# A nanobody against a Fretibacterium nucleotidyltransferase

The site on this target, a predicted nucleotidyltransferase from Fretibacterium, posed a mixed chemical problem. A cluster of aspartates on strands and loops lay beside helices bearing aromatic, aliphatic and polar side chains. A binder had to cover both surfaces, although burying charged groups costs them their water and nonpolar contact depends on a close fit.

All structures and outcomes here came from a structure prediction model, and none was tested experimentally.

The target, possibly one domain of the full protein: MLPSITLESEQGQLTKEHIAALIQPVAKKYGIKAVWIFGSRARGDHRPDSDVDLLIRLDGETVNGFAIGGIYNDLNKAIPNIDVDMIEESALEDRLKNLSRSHVNFKKNVLRERVLLYAEN

The starting nanobody: QVQLVESGGGLVQAGGTLKLSCAASGSSLSNYNVAWYRQAPGKQRELVASIRSEGGTNYADSVKGRFTISKDNAENTLYLRMNSLKPEDTAVYYCKARQTRFFYRESYWGQGTQVTVSS

Backbone model:
């Protein structure tokens, strides 16, 4: 018995389920409304050392640069040995109407491929 | 595309200091999230330190307080200053850059530089 990729994820691979467990204390600490994973790890075509790409939803009342920095640092601490990148949900908003086709496609790709890891009850 | 070349590795006694450099060419590092990783024999490559393009930094717990990551945009070079080196720091150190514009979504790696810390 032993699966292919998930078999080798025992200690040496980082699965979406493992990431969800690791980020939960951070999400609770900052009152994060939701966390999704996107990118290669969400698609399943990642390498073991691929970045962890997270999209987060915050309460609009708590969004500020210092909170964002704190969340970023704590997420990187929570997921050791891998670089964690994050985007706050409002950064995907099309506020200026003059965004490039690449920006629009990126936004579409993130929204299509994202997988929920955490949601506040 | 960006090309990355590490230098500054070598053999050093425990407690010693090294400064690694990662010279970038082909593109400015100012638009990249950049990082140092390391790989010890038989182990997975692991994050050591990173700088986001907006300046935020992160360190692995095992190197916090001993290592300092920095970036010189005018020299287009990423640095890692390593103080109080331990035998456990022995590894090949790699420079990594990832574009902040996710529509390209590629990571670029250097070839690595060997750091060996003798007891």
């Amino acid at each position: 018995m032993l699966p292919s990729i998930t078999l080798e994820s025992e200690q040496g691979q980082l699965t979406k389920e493992h990431i969800a467990a690791l980020i939960q204390p951070v999400a609770k600490k900052y009152g994060i409304k939701a966390v999704w994973i996107f990118g290669s790890r969400a698609r399943g075509d990642h390498r073991p050392d691929s970045d962890v790409d997270l999209l987060i939803r915050l309460d609009g009342e708590t969004v500020n640069g210092f909170a964002i920095g704190g969340i970023y640092n704590d997420l990187n601490k929570a997921i050791p040995n891998i670089d964690v990148d994050m985007i706050e949900e409002s950064a995907l908003e099309d506020r200026l109407k003059n965004l490039s086709r690449s920006h629009v496609n990126f936004k579409k790709n993130v929204l299509r491929e994202r997988v929920l890891l955490y949601a506040e009850n | 595309q960006v090309q990355l070349v590490e230098s500054g590795g070598g053999l050093v006694q425990a407690g010693g200091t090294l400064k690694l450099s990662c010279a970038a060419s082909g593109s400015s590092l100012s638009n990249y999230n950049v990082a140092w990783y390391r790989q010890a024999p038989g182990k997975q490559r692991e994050l050591v330190a990173s700088i986001r393009s907006e300046g935020g930094t992160n360190y692995a717990d095992s190197v916090k307080g001993r290592f300092t990551i920095s970036k010189d945009n005018a020299e287009n070079t990423l640095y890692l200053r390593m103080n109080s080196l331990k035998p456990e720091d022995t590894a090949v150190y790699y420079c990594k850059a990832r574009q902040t514009r996710f529509f390209y979504r590629e990571s670029y790696w250097g070839q690595g530089t060997q750091v060996t810390v003798s007891s």

Residues are numbered sequentially along each chain, without an antibody numbering scheme. A script chose the changes, applying them each time to the best design so far, initially the starting nanobody.

## 1. R52→V and F102→H

In the binder's CDR2 loop, R52 lay against target Y72 and formed a salt bridge with target D85. In CDR3, F102 touched target I87 and F106. With valine and histidine in their places, predicted binding was weaker, and the model could not place the nanobody reliably. Losing a charge pair or making a hydrophobic contact more polar could each have been responsible.

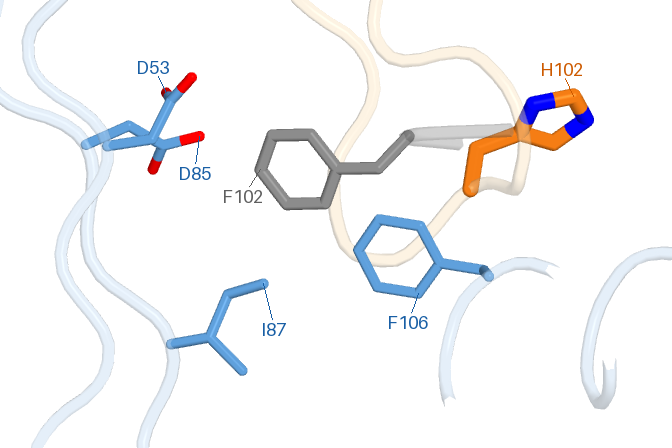
Binder F102→H near target D53, D85, I87 and F106, with the old side chain gray, the new one orange and target residues blue. In every panel, a dashed line is a polar contact in that particular model; the text counts only contacts that most of the models share.

## 2. K96→H and S107→R

Both changes fell in CDR3, where K96 paired with target D51 and S107 only grazed it. Predicted binding weakened, leaving no dependable model of the complex. Histidine is shorter than lysine and mostly neutral, so it may have given up the salt bridge, though the arginine could also have interfered.

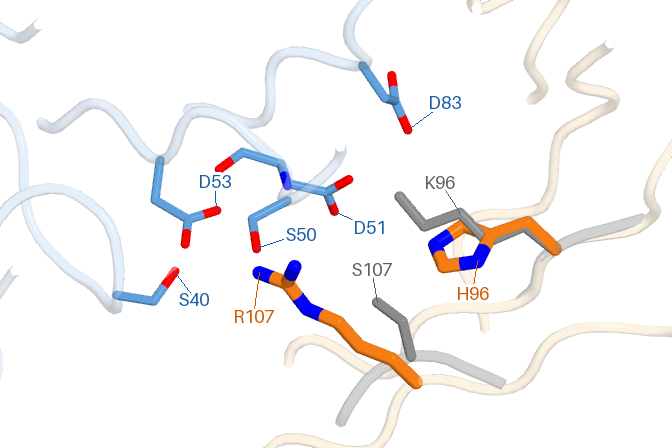
Binder K96→H and S107→R, laid onto the earlier design's pose, near target D51, D53 and D83.

## 3. R52→L

This design changed only binder R52, the partner of target Y72 and D85. The result was weaker predicted binding and an uncertain placement. Leucine could in principle cover a tyrosine ring but cannot pair with aspartate, which suggested that arginine's charge or reach mattered.

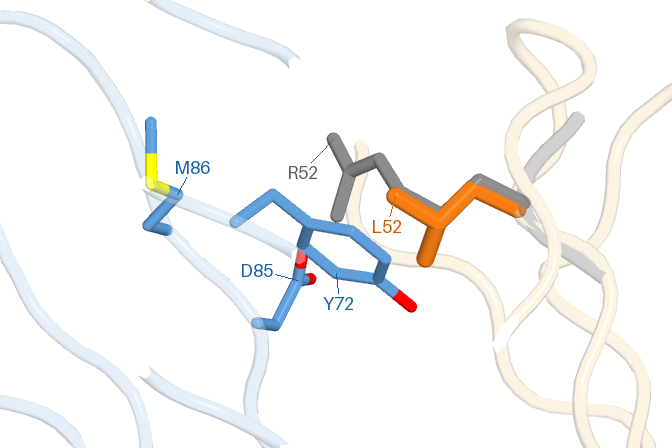
Binder R52→L, laid onto the earlier design's pose, near target Y72, D85 and M86.

## 4. N58→F

Binder N58, in CDR2, rested against N76 on a target helix. Phenylalanine made predicted binding stronger, and this became the best design so far.

The ring touched target K77 as well as N76. Nearby, binder S50 gained a hydrogen bond to target Y72, and binder R52 gained one to the backbone of target M86. Even polar side chains offer carbon surface, and the ring probably used it to seat CDR2 more closely.

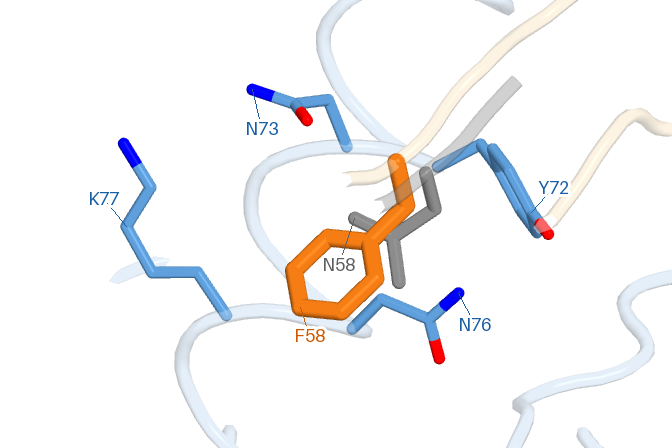
Binder N58→F beside target Y72, N73, N76 and K77.

## 5. S50→M and F103→L

Binder S50 in CDR2 hydrogen-bonded to target Y72, while F103 in CDR3 lay against target S102 and H103. Predicted binding was much weaker after the two changes, and no convincing arrangement emerged. Methionine removed a hydroxyl and added bulk, which may have disturbed the fit at Y72, but its effect could not be separated from the leucine's.

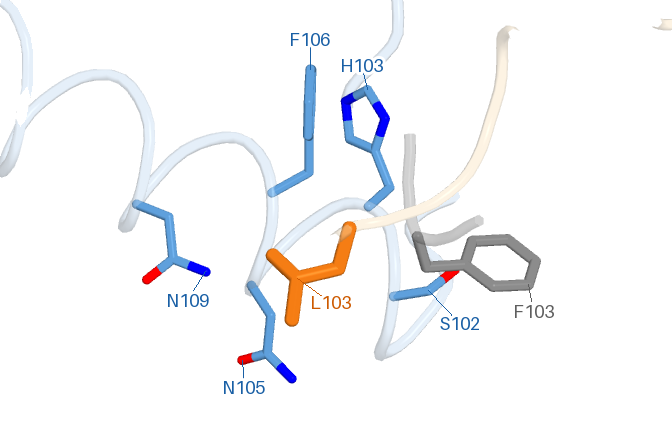
Binder F103→L near target S102, H103 and F106.

## 6. R105→S

In the best design so far, CDR3 residue R105 formed salt bridges with target D53 and D85 and leaned on target F106. Serine gave weaker predicted binding.

It made no lasting contact, and the nanobody shifted. Binder K96 picked up target D83, and binder T100 met target D85. These contacts apparently could not replace a long cation that served both the acids and an aromatic ring.

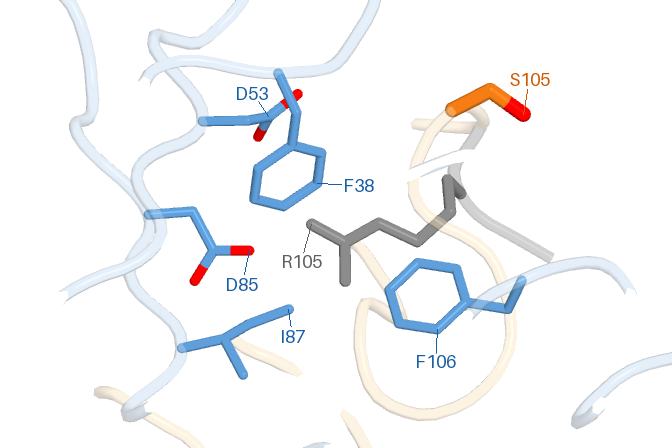
Binder R105→S near target D53, D85, I87 and F106.

## 7. N33→K

Binder N33, in CDR1, had only a glancing contact with target D85. With lysine there, predicted binding was weaker.

Yet the lysine formed salt bridges with target D51 and D83, and binder S50 gained a hydrogen bond to D83, while binder R105 lost touch with target F106. The contacts did not clearly explain the outcome. Perhaps another cation cost too much to bury among those already present.

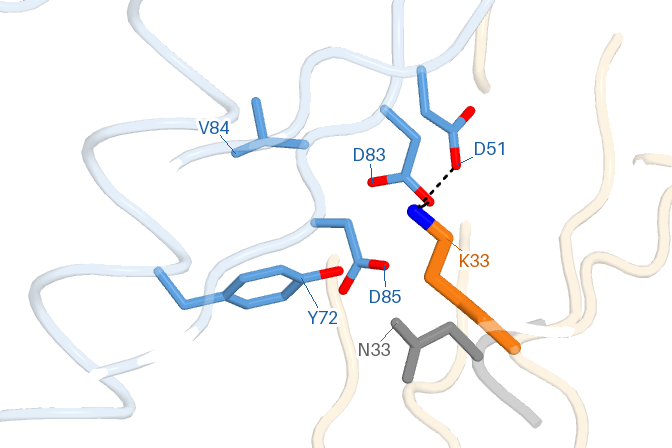
Binder N33→K near target D51, D83 and D85.

## 8. N33→P and G56→D

Binder N33 brushed target D85, and G56 in CDR2 brushed target Y72. This pair of changes left predicted binding much weaker, with the nanobody's position unresolved. Proline may have distorted the backbone, or aspartate may have been poorly accommodated against the target helix.

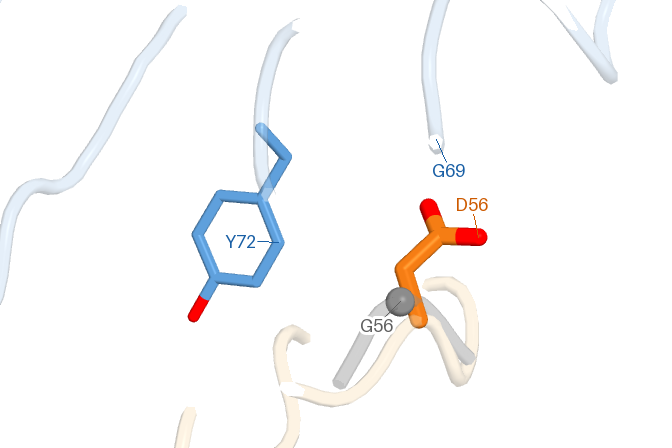
Binder G56→D beside target G69 and Y72.

## 9. S50→D and F103→Y

Aspartate replaced binder S50, the hydrogen-bond partner of target Y72, and tyrosine replaced binder F103, next to target S102 and H103. Much weaker predicted binding followed, without a trustworthy pose. A negative charge near the target's aspartates was a plausible cause, although the tyrosine was not tested alone.

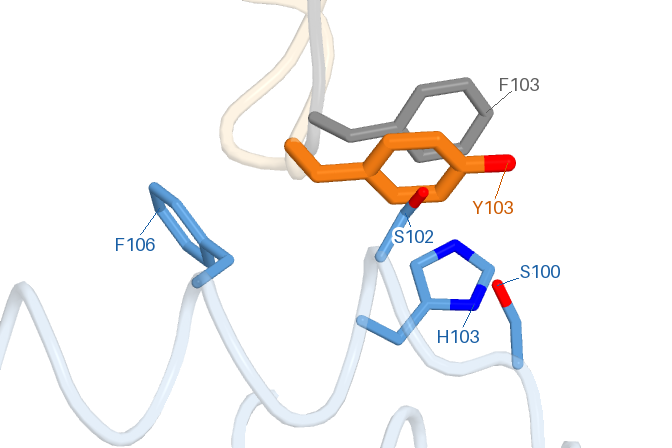
Binder F103→Y, laid onto the earlier design's pose, near target S102, H103 and F106.

## 10. S50→A and R52→N

Both binder residues contacted target Y72, and R52 also reached target D85 and the M86 backbone. Predicted binding became much weaker, and the model settled on no clear complex. Alanine lacks serine's hydroxyl and asparagine lacks arginine's length and charge, so either change could have loosened CDR2.

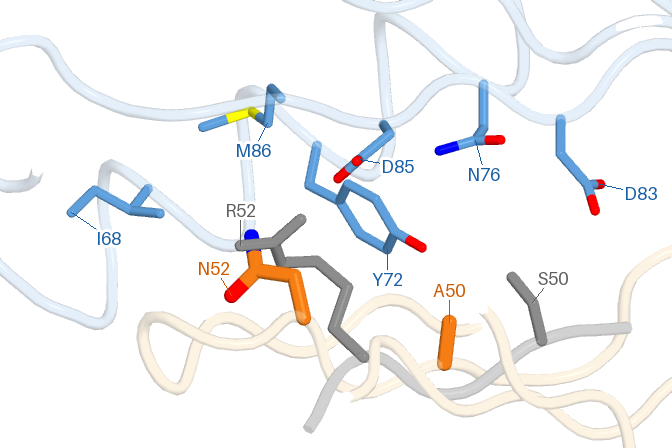
Binder S50→A and R52→N near target Y72, D83, D85 and M86.

## 11. R52→L

Leucine was tried again, now alongside F58, where binder R52 contacted target Y72, D85 and M86. Predicted binding was much weaker, and the placement was again unreliable. The ring at 58 evidently could not make up for an arginine that combined packing with polar bonds.

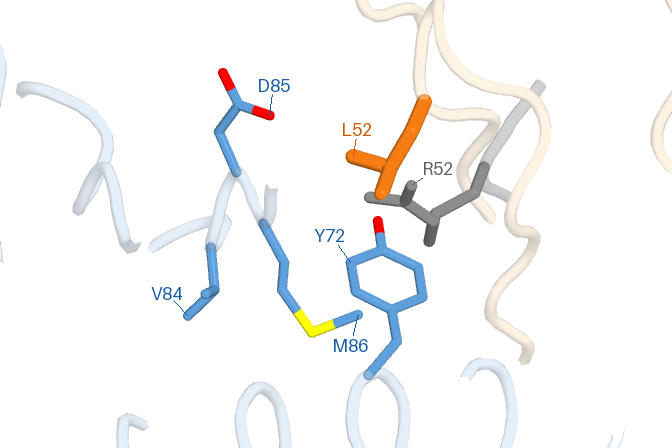
Binder R52→L near target Y72, V84, D85 and M86.

## 12. G56→I and R98→K

Binder G56 made scant contact with target Y72, while R98 in CDR3 formed salt bridges with target D51, D53 and D85. Predicted binding was much stronger, and both changes were carried forward in the new best design so far.

Isoleucine nestled against target I68, G69 and Y72. Lysine kept the salt bridges and also lay against D85, and binder F102 reached target A91. Covering the hydrophobic patch seemed the likelier benefit, since glycine at target position 69 leaves room for a branched side chain, but this design alone could not assign the credit.

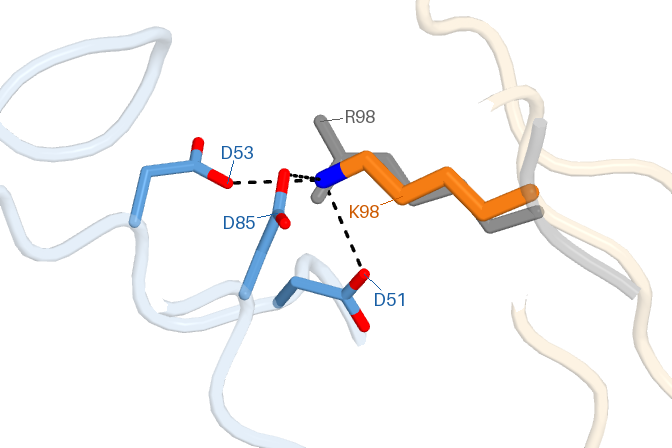
Binder R98→K among target D51, D53 and D85.

## 13. F103→E

Glutamate replaced binder F103, which now touched target S102. Predicted binding was essentially unchanged, and the change was not kept.

Glutamate still lay against S102, though binder F102 lost target A91. Position 103 apparently needed no ring, which cast more suspicion on the S50 changes in designs 5 and 9.

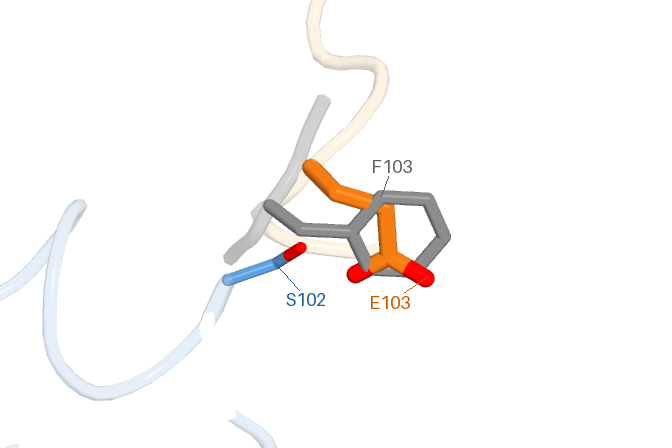
Binder F103→E beside target S102.

## 14. S50→H and F58→M

Binder S50 bonded to target Y72, and F58 by now spanned target Y72, N73, N76 and K77. Together, the changes made predicted binding much weaker.

Histidine hydrogen-bonded to target Y72 and D83, but methionine retained only N76 and K77. Binder I56 lost target I68 and G69, binder T57 lost its backbone hydrogen bond to target N73, and framework R45 came near the like charge of target R47. Extra bulk at 50, the missing ring at 58, or both probably unseated CDR2.

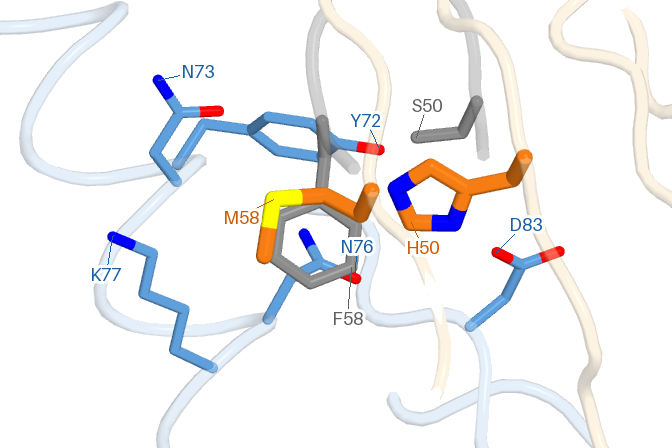
Binder S50→H and F58→M near target Y72, N73, N76, K77 and D83.

## 15. K98→R

Binder K98, paired with target D51, D53 and D85, was returned to arginine while I56 stayed. Predicted binding held about level, so the best design so far kept its lysine.

Arginine made the same salt bridges, with some contacts rearranged elsewhere. Either cation therefore seemed adequate, pointing to G56→I as the main source of the gain in design 12.

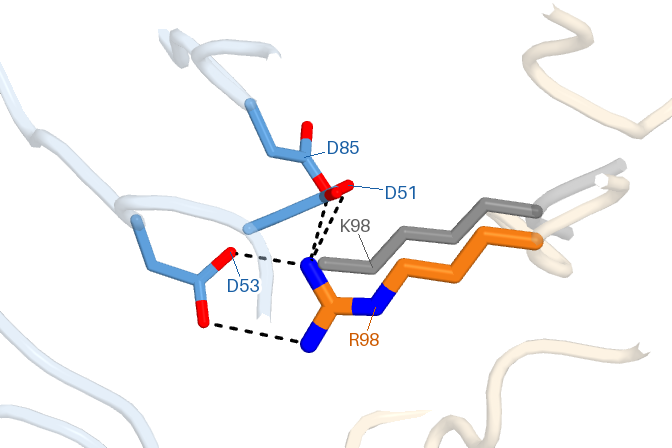
Binder K98→R among target D51, D53 and D85.

## 16. R101→L

Binder R101, in CDR3, had no persistent partner on the target. Leucine made little difference to predicted binding and was not retained.

It just grazed target R95, while binder F102 lost target A91. This position probably lay too far toward the rim to contribute much.

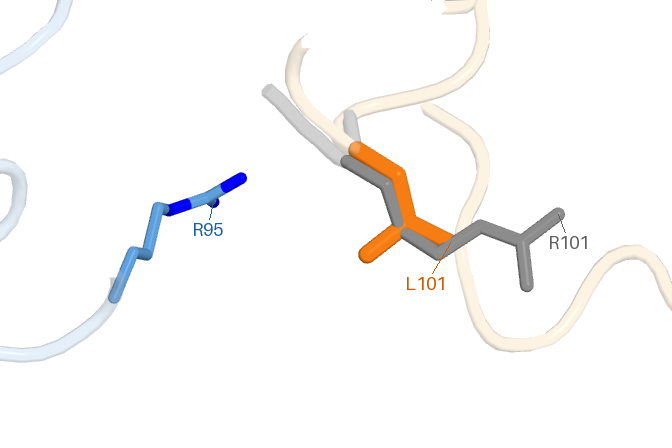
Binder R101→L near target R95.

## 17. S50→G and F58→Y

Glycine replaced binder S50, bonded to target Y72, and tyrosine replaced binder F58, which covered target Y72, N73, N76 and K77. Predicted binding was much weaker, and the model found no credible pose. The lost serine hydrogen bond or a poorly fitting tyrosine hydroxyl could have accounted for it.

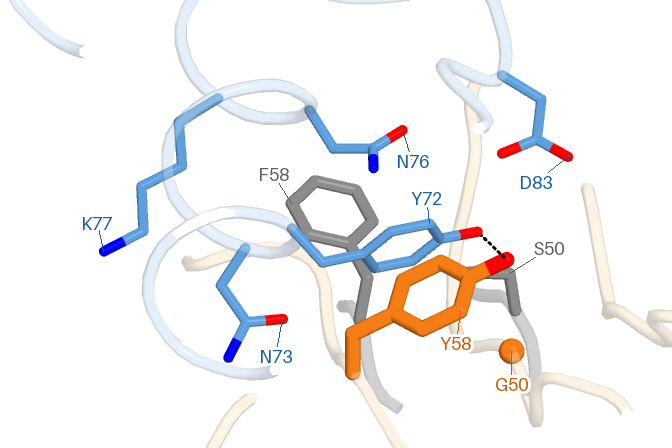
Binder S50→G and F58→Y near target Y72, N73, N76, K77 and D83.

## What the predictions favored

Design 12 was the best overall, carrying G56→I, N58→F and R98→K. Its predicted binding was much stronger than the starting nanobody's, and its interface was modelled with confidence.

Its sequence: QVQLVESGGGLVQAGGTLKLSCAASGSSLSNYNVAWYRQAPGKQRELVASIRSEGITFYADSVKGRFTISKDNAENTLYLRMNSLKPEDTAVYYCKAKQTRFFYRESYWGQGTQVTVSS

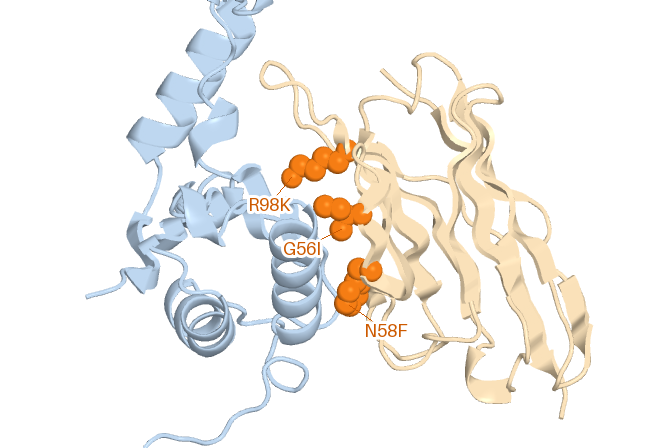
The final complex, with the target pale blue, the binder pale orange and the side chains that differ from the start as orange spheres.

Against the target helix running from I68 to K77, the predictions favored nonpolar surface from CDR2: a branched isoleucine at binder position 56 and a phenylalanine at 58. They also favored arginine at 52, packing against target Y72 and bonding to the target M86 backbone. Serine at 50 looked worth keeping, since every replacement accompanied much weaker predicted binding, though none was tested alone.

Opposite target D51, D53 and D85, the predictions favored long cations from CDR3: lysine or arginine at binder position 98, arginine at 105 and probably lysine at 96. Binder F102 covered the hydrophobic patch around target I87, L92 and F106, although its contribution was never isolated. Framework Y37, R45, E46 and L47 added contacts with target D49, N81 and D83 but were never varied. Binder positions 101 and 103 each tolerated a very different side chain.

The predictions argued against replacing the binder's arginines at 52 and 105 with shorter neutral residues, and against adding lysine at 33 despite its new salt bridges. They favored keeping the existing charge pairs and extending close nonpolar packing along the neighboring helix.